# Fitting an antibody to a DUF1190 domain-containing protein

How can a binder grip a surface crowded with charges of both signs? This mostly helical site, on a DUF1190 domain-containing protein from Alphaproteobacteria, mixes acidic and basic side chains with tyrosines, and burying any charge means replacing the water around it.

Target: MRKRAAISVFLVLLSGSAGAQSLRDLRARDAEERALSREAAYTSKICGRAIDASIDWRSAEQWPEKESLAEACDGALGAVETVCRAGRTNIVSSFVCAGDGAGPSLSGTTLRYGASPGRNGYAATLATIGGRD

Starting antibody Fv: VH: QVQLVQSGAEVKKPGASVKVSCKASGYLSAVDFINWMRQAPGQGLEWMGWIYLDDGETKYADKFQGRVTFTLDTSISTAYMELSRLRSDDTAVYYCARSLSYRDPLDYWGQGTLVTVSS VL: DVVMTQSPLSLPVTLGQPASISCRSSQSLLDSKQDTLLHWYLQKPGQSPQLLIYKVDERFSGVPDRFSGSGSGTDFTLKISRVEAEDVGVYYCMQSLKGPSTFGQGTKLEIK

Predicted structure:
Amino acid sequence: MRKRAAISVFLVLLSGSAGAQSLRDLRARDAEERALSREAAYTSKICGRAIDASIDWRSAEQWPEKESLAEACDGALGAVETVCRAGRTNIVSSFVCAGDGAGPSLSGTTLRYGASPGRNGYAATLATIGGRD
Amino acid sequence: QVQLVQSGAEVKKPGASVKVSCKASGYLSAVDFINWMRQAPGQGLEWMGWIYLDDGETKYADKFQGRVTFTLDTSISTAYMELSRLRSDDTAVYYCARSLSYRDPLDYWGQGTLVTVSS
Amino acid sequence: DVVMTQSPLSLPVTLGQPASISCRSSQSLLDSKQDTLLHWYLQKPGQSPQLLIYKVDERFSGVPDRFSGSGSGTDFTLKISRVEAEDVGVYYCMQSLKGPSTFGQGTKLEIK
Repeated sequence: MRKRAAISVFLVLLSGSAGAQSLRDLRARDAEERALSREAAYTSKICGRAIDASIDWRSAEQWPEKESLAEACDGALGAVETVCRAGRTNIVSSFVCAGDGAGPSLSGTTLRYGASPGRNGYAATLATIGGRD
Repeated sequence: QVQLVQSGAEVKKPGASVKVSCKASGYLSAVDFINWMRQAPGQGLEWMGWIYLDDGETKYADKFQGRVTFTLDTSISTAYMELSRLRSDDTAVYYCARSLSYRDPLDYWGQGTLVTVSS
Repeated sequence: DVVMTQSPLSLPVTLGQPASISCRSSQSLLDSKQDTLLHWYLQKPGQSPQLLIYKVDERFSGVPDRFSGSGSGTDFTLKISRVEAEDVGVYYCMQSLKGPSTFGQGTKLEIK
């Protein structure tokens, strides 16, 4: 069993711009990172390779408090799963979930999805990665 | 194939706790989930929550939050459900079941464990 | 919580005749990956539930093709084209989109 609780507390102490952040904020971010990690682990199983996932918290400073950023990125990971099911398992090795509304972009094998509240990233991400090999 | 074998029936008094085990055999991935359900006599199925096998993360239905705890012993491939402060309406058959993700169907089920709570 | 409502709750059927079970959800079950997370289980007398149909219409391994599922959004149907004696039991629909996952009340299928 892997533990992440201690990292949340130390991240408050190590971040200069986030040094005034409450423990509640760190626990919320940790919960989102665990949620994204679980979703990416499923995507990794479909793809037959590890896909490292992370949240770009700097891009999410304006993200609505009561909406899950990790959940908003699920559609983008769904598009990766679709491509992997079609046999293209080498397109994405790293996934960045961001909250800036920029949409999907692929640089090398790093897929970044800039989510918007209430918008599903599946179709846009599939258009970005679906024609590549 | 995955087989889930649960511990035997239990008789408990109100106020006690019960701990039901669910031992897996066969191919069970570290990224699978074990879900827990219960079924009161003559009633339907009720989802209690899941435990993620990779890191032990849990999700509990609100109804059970504060009374139920899911744990793992990975050395013997066994998941546990402990329900505390038992009441007579906790009398039910308790099931474990596997899912490939927290949103996937429950594809392999244990045989069930009858827990009877009576004075 | 997403409420799952089944009808009928009791379904007597003559051997060899078709059967149809309805399930309605209190909200759409379409997820962000374009899957609809509605599943069907059969609990035969004295047994644990077993998965029949997942994601509306996908038959689980080993399930006979006389079982089929359909529906979208909030309205779903399980059909058995010709009921056999081994089909007796309680049928449950389940949603897995929103926590807590929830089941319908069950439909008891009996041979009359």

Every structure and effect here is computed, and no binding has been measured. Numbering is sequential along each chain. Each design is made from, and compared with, the best so far, called the parent.

## Heavy-chain L100->E

Heavy-chain L100, in CDR-H3, only grazes target Y42 and K45. What does an acid do here?

It is predicted to boost binding, and this design becomes the parent. E100 forms a salt bridge with target K45, which probably outweighs the like charge of heavy-chain R98, now close to that lysine.

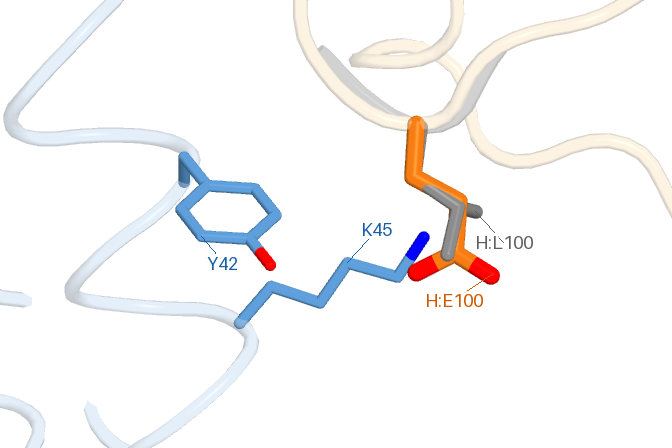
Heavy-chain L100->E near target Y42 and K45, with the old side chain gray, the new one orange and target residues blue. The close-ups each come from a single predicted structure, whose polar contacts are dashed; only those that persist from model to model count as bonds in the text.

## Heavy-chain F33->V

Heavy-chain F33, in CDR-H1, rests against target R38. What follows when it shrinks to valine?

The mutation is predicted to diminish binding, so the parent stays. V33 has no lasting contact, and heavy-chain S101 and D104 let go of target Y42, although heavy-chain E100 now leans on it. Heavy-chain D54 and D55 gain salt bridges to R38, suggesting that charge pairing alone cannot replace the lost packing.

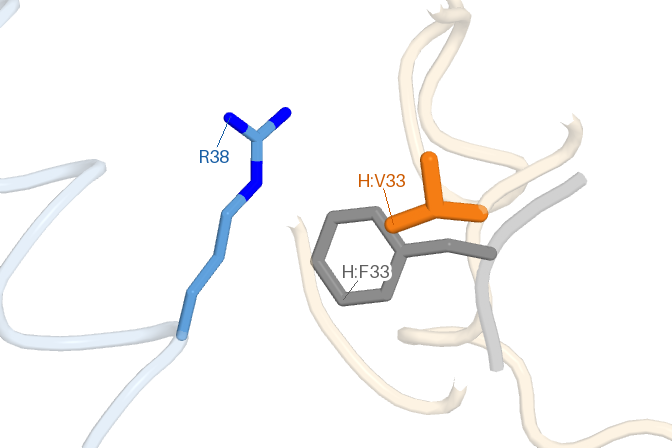
Heavy-chain F33->V beside target R38.

## Heavy-chain D54->E

Heavy-chain D54, in CDR-H2, brushes target M1 and R2. Does a longer acid matter?

Predicted binding is essentially unchanged, and the parent is kept. E54 merely skims target A41, so neither acid seems to find a firm partner.

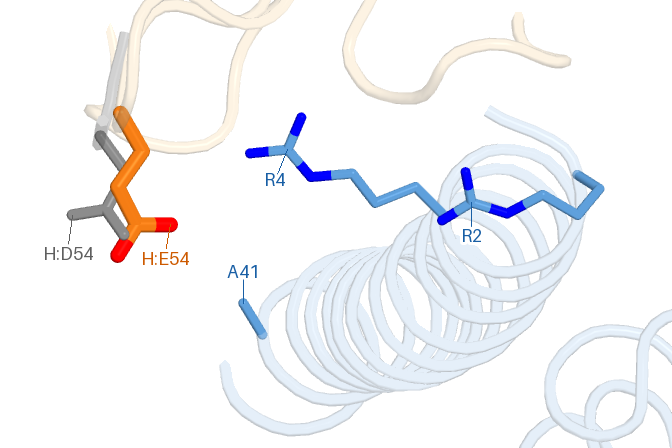
Heavy-chain D54->E with target R2, R4 and A41.

## Heavy-chain A30->S, F33->G, L53->W and E57->M

Heavy-chain A30 and L53 make no lasting contact, F33 lies against target R38, and heavy-chain E57 pairs with target R34 and R38. How does replacing all four turn out?

The combination is predicted to diminish binding and is dropped. G33 and W53 hold nothing, while S30 and M57 only graze target M1 and R38, respectively. Losing the grip on the arginines probably costs more than heavy-chain S29 and V31 gain at target K45 and Y42.

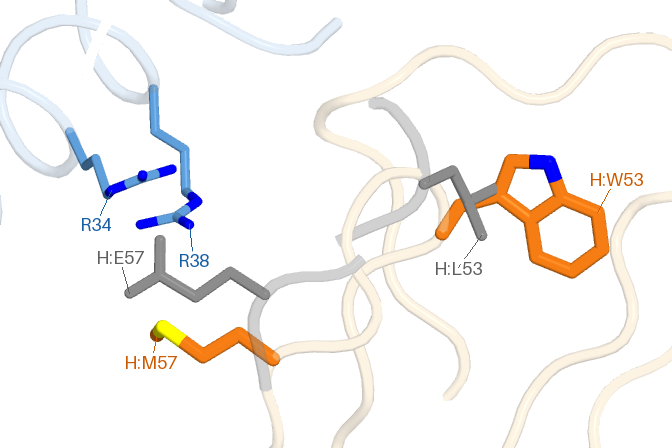
Heavy-chain E57->M and L53->W with target R34 and R38.

## Heavy-chain L28->I

Heavy-chain L28, in CDR-H1, has no stable contact with the target. What about its isomer?

Binding is predicted to stay about level, and the parent remains. I28 does not engage the target either, which likely explains this.

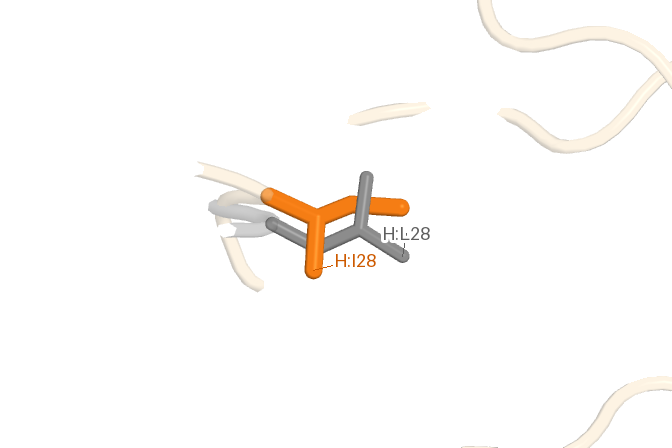
Heavy-chain L28->I, with no target residue near enough to draw.

## Heavy-chain F33->E with light-chain S32->Y and Q34->Y

Heavy-chain F33 meets target R38. In CDR-L1, light-chain S32 makes a backbone hydrogen bond to target N120, and light-chain Q34 lies against target Y122. What do an acid and two tyrosines bring?

They are predicted to diminish binding sharply and are discarded. No reliable bound arrangement emerges, so contacts cannot show which mutation is responsible.

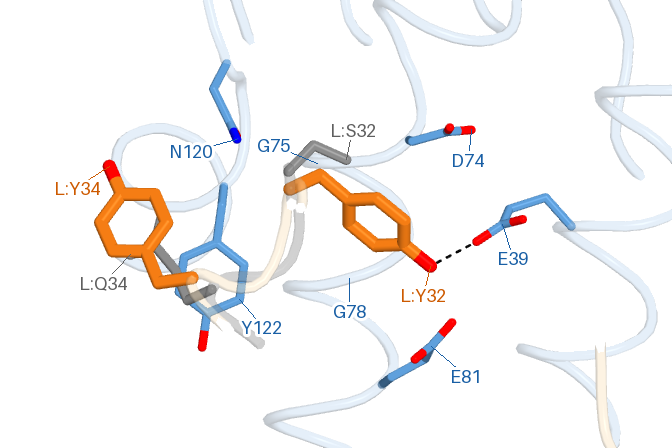
Light-chain S32->Y and Q34->Y among target residues including D74, N120 and Y122.

## Heavy-chain L28->I and Y102->R with light-chain E58->N

Heavy-chain Y102, in CDR-H3, lightly touches target E39 and D74, while heavy-chain L28 and light-chain E58 lack steady partners. How does this trio fare?

This design is predicted to boost binding, and all three mutations carry forward. R102 forms salt bridges with both acids, and heavy-chain R103 settles against D74. Like-charge encounters also vanish, between heavy-chain R98 and target K45 and between light-chain K55 and target R85. With I28 and N58 out of contact, R102 is the likeliest cause, though it is not tested alone.

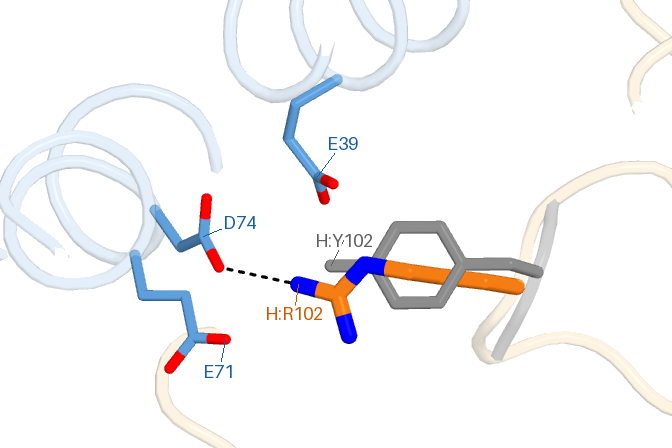
Heavy-chain Y102->R with target E39, E71 and D74.

## Light-chain K33->V

Light-chain K33 nestles among target E39, D74, G78 and E81, forming salt bridges with the glutamates. What happens with a short, nonpolar side chain?

Valine is predicted to diminish binding greatly, so lysine stays. V33 contacts target G78 and Y122 but cannot pair with acids, and heavy-chain R103 loses its packing against D74. This acidic patch apparently needs lysine's reach and charge.

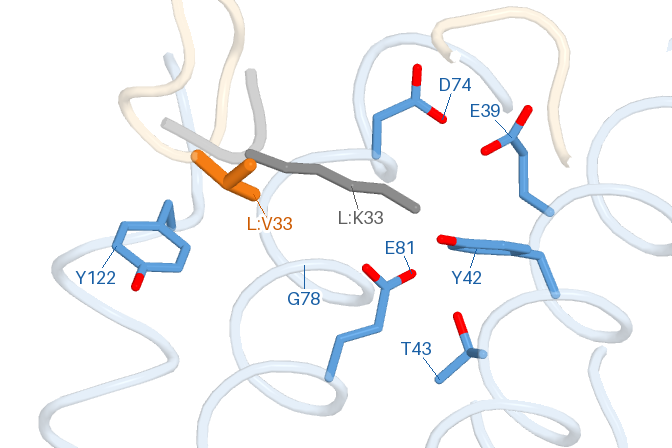
Light-chain K33->V among target residues including E39, G78, E81 and Y122.

## Heavy-chain D54->Y, E100->L, R102->Y and D104->Y

Heavy-chain E100 pairs with target K45, heavy-chain R102 pairs with target E39 and D74, and heavy-chain D104 hydrogen-bonds to target Y42. Heavy-chain D54 has no steady partner. What if all four lose their charge?

The exchange is predicted to diminish binding and is not kept. L100 and Y104 press against Y42, and L100 makes a backbone hydrogen bond to K45, but Y102 hardly reaches the acids and Y54 stays unengaged. The added packing seems a poor trade for the salt bridges.

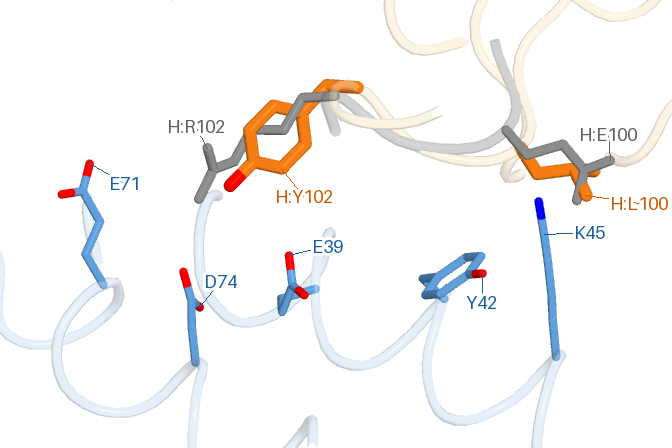
Heavy-chain R102->Y and E100->L with target E39, Y42, K45, E71 and D74.

## Heavy-chain V31->P, Y52->H and D55->A with light-chain S32->Y

Heavy-chain V31 sits against target A41 and K45, and heavy-chain Y52 against target R38. Heavy-chain D55 is unengaged, and light-chain S32 hydrogen-bonds to target N120. What comes of changing them together?

The set is predicted to diminish binding severely, leaving the parent in place. The antibody has no dependable position on the target. Proline might distort CDR-H1, or tyrosine might crowd CDR-L1, but neither effect is isolated.

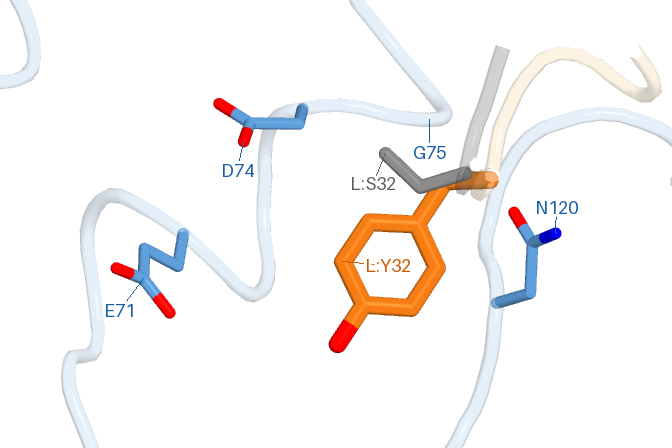
Light-chain S32->Y with target E71, D74, G75 and N120.

## Heavy-chain Y52->D, E57->Q and R102->N

Heavy-chain Y52 leans on target R38, heavy-chain E57 pairs with target R34, and heavy-chain R102 with target E39 and D74. How do these polar replacements compare?

Together they are predicted to diminish binding steeply, and none is retained. The modelled complex is too uncertain to read, though removing an aromatic ring and complementary charges plausibly loosens both CDR-H2 and CDR-H3.

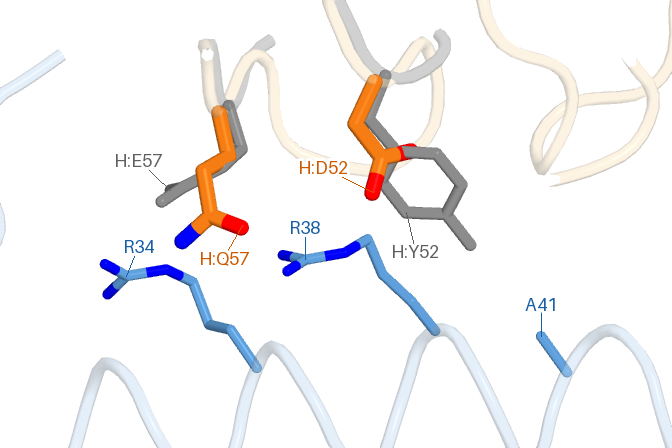
Heavy-chain E57->Q and Y52->D, overlaid on the parent's pose, with target R34, R38 and A41.

## Heavy-chain F33->D, Y52->W and R102->Y with light-chain K33->Y

Heavy-chain F33 and Y52 both contact target R38, while heavy-chain R102 and light-chain K33 pair with the target's acidic patch. Where do these four mutations lead?

They are predicted to diminish binding by a wide margin, and the parent stands. No trustworthy complex emerges. Losing K33 is a reasonable suspect given the valine result, but the other mutations may contribute.

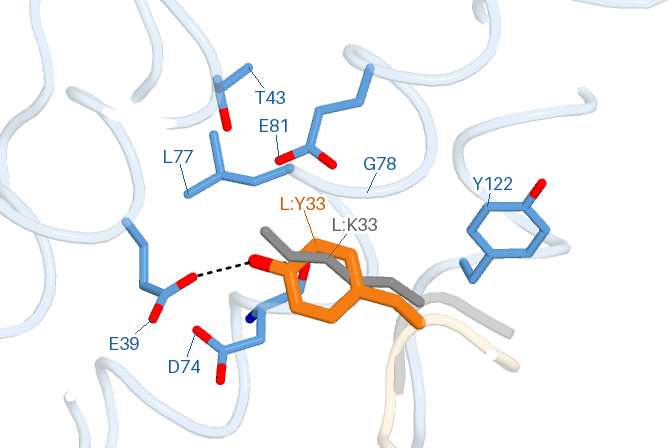
Light-chain K33->Y among target residues including E39, D74, G78 and E81.

## Heavy-chain F33->V and D54->I with light-chain D31->S and G99->I

Heavy-chain F33 rests on target R38, and light-chain D31 grazes target N120. Heavy-chain D54 and light-chain G99 have no lasting contact. What is the net effect?

The four are predicted to boost binding, and this design becomes the parent. V33 again leaves R38, but heavy-chain I54 and E57 now lie against it, and heavy-chain D55 adds a salt bridge. Light-chain S31 still grazes N120, and I99 is unengaged. Heavy-chain E57 gives up packing against target R34, and heavy-chain R103 loses its bridge to target E39 and its packing against D74.

Since F33->V alone is unfavorable in an earlier parent, I54 may be restoring nonpolar cover over R38, although no design isolates it.

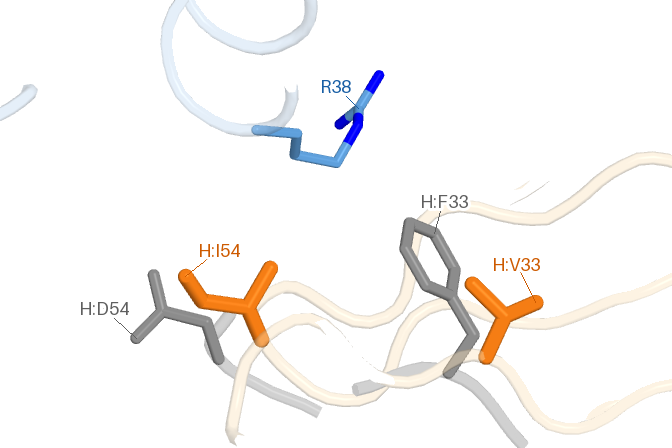
Heavy-chain D54->I and F33->V beside target R38.

## Heavy-chain V31->I with light-chain I99->G and S101->P

Heavy-chain V31 contacts target A41 and Y42, whereas light-chain I99 and S101, in CDR-L3, have no steady partners. What does reshaping these positions do?

It is predicted to diminish binding, so the parent is retained. I31 keeps those contacts and adds target K45. Heavy-chain R102, however, swaps target E39 and D74 for E71, while heavy-chain R103 takes up E39. That shift may be the cost, but the contacts do not reveal which mutation drives it.

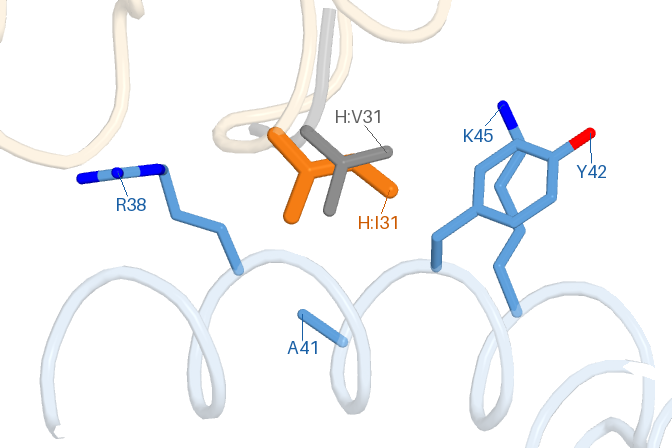
Heavy-chain V31->I with target R38, A41, Y42 and K45.

## Heavy-chain D55->Y with light-chain S31->Y and S32->R

Heavy-chain D55 forms salt bridges with target R34 and R38. Light-chain S31 brushes target N120, to which light-chain S32 hydrogen-bonds. How do larger side chains fare?

They are predicted to diminish binding drastically and are set aside. With no reliable complex to inspect, lost salt bridges and crowding in CDR-L1 remain only possible explanations.

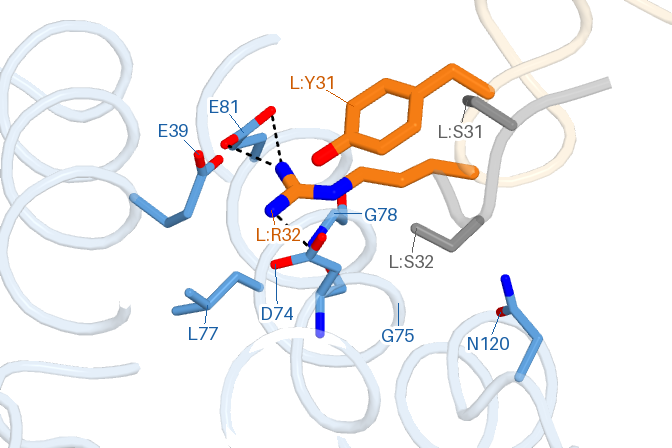
Light-chain S32->R and S31->Y among target residues including E39, D74, E81 and N120.

## What this target wants from a binder

The best design carries heavy-chain L28->I, F33->V, D54->I, L100->E and Y102->R with light-chain D31->S, E58->N and G99->I. Together these are predicted to boost binding greatly over the start, in a confidently modelled interface.

Final sequence: VH: QVQLVQSGAEVKKPGASVKVSCKASGYISAVDVINWMRQAPGQGLEWMGWIYLIDGETKYADKFQGRVTFTLDTSISTAYMELSRLRSDDTAVYYCARSESRRDPLDYWGQGTLVTVSS VL: DVVMTQSPLSLPVTLGQPASISCRSSQSLLSSKQDTLLHWYLQKPGQSPQLLIYKVDNRFSGVPDRFSGSGSGTDFTLKISRVEAEDVGVYYCMQSLKIPSTFGQGTKLEIK

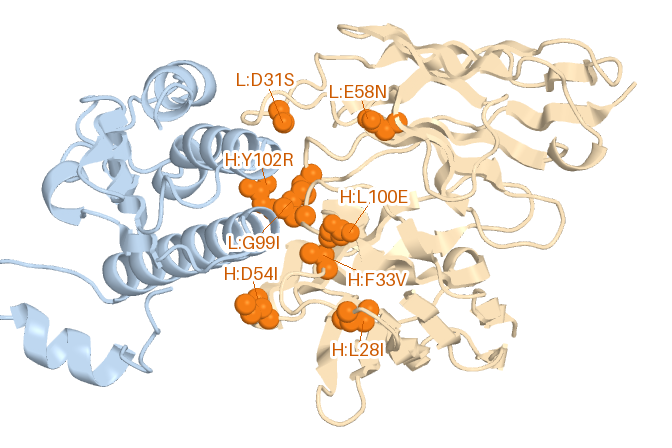
The whole final complex, with the target pale blue, the binder pale orange and side chains that differ from the start as orange spheres.

The predictions favor matching charge patch by patch. Target E39, D74 and E81 call for long, positive side chains at light-chain 33 and probably heavy-chain 102, while target K45 calls for an acid at heavy-chain 100.

Target R38 appears to want nonpolar packing as well as a countercharge. Heavy-chain Y52 and I54 supply the packing, and heavy-chain D55 the charge. Heavy-chain V31 and S101 fit compactly against target Y42, while light-chain S32 and Q34 meet target N120 and Y122.

The predictions argue against neutralizing the paired charges or removing cover from R38 without replacing it. Bulky residues at light-chain 32 and replacements for heavy-chain Y52 also look risky, though both appear only alongside other mutations.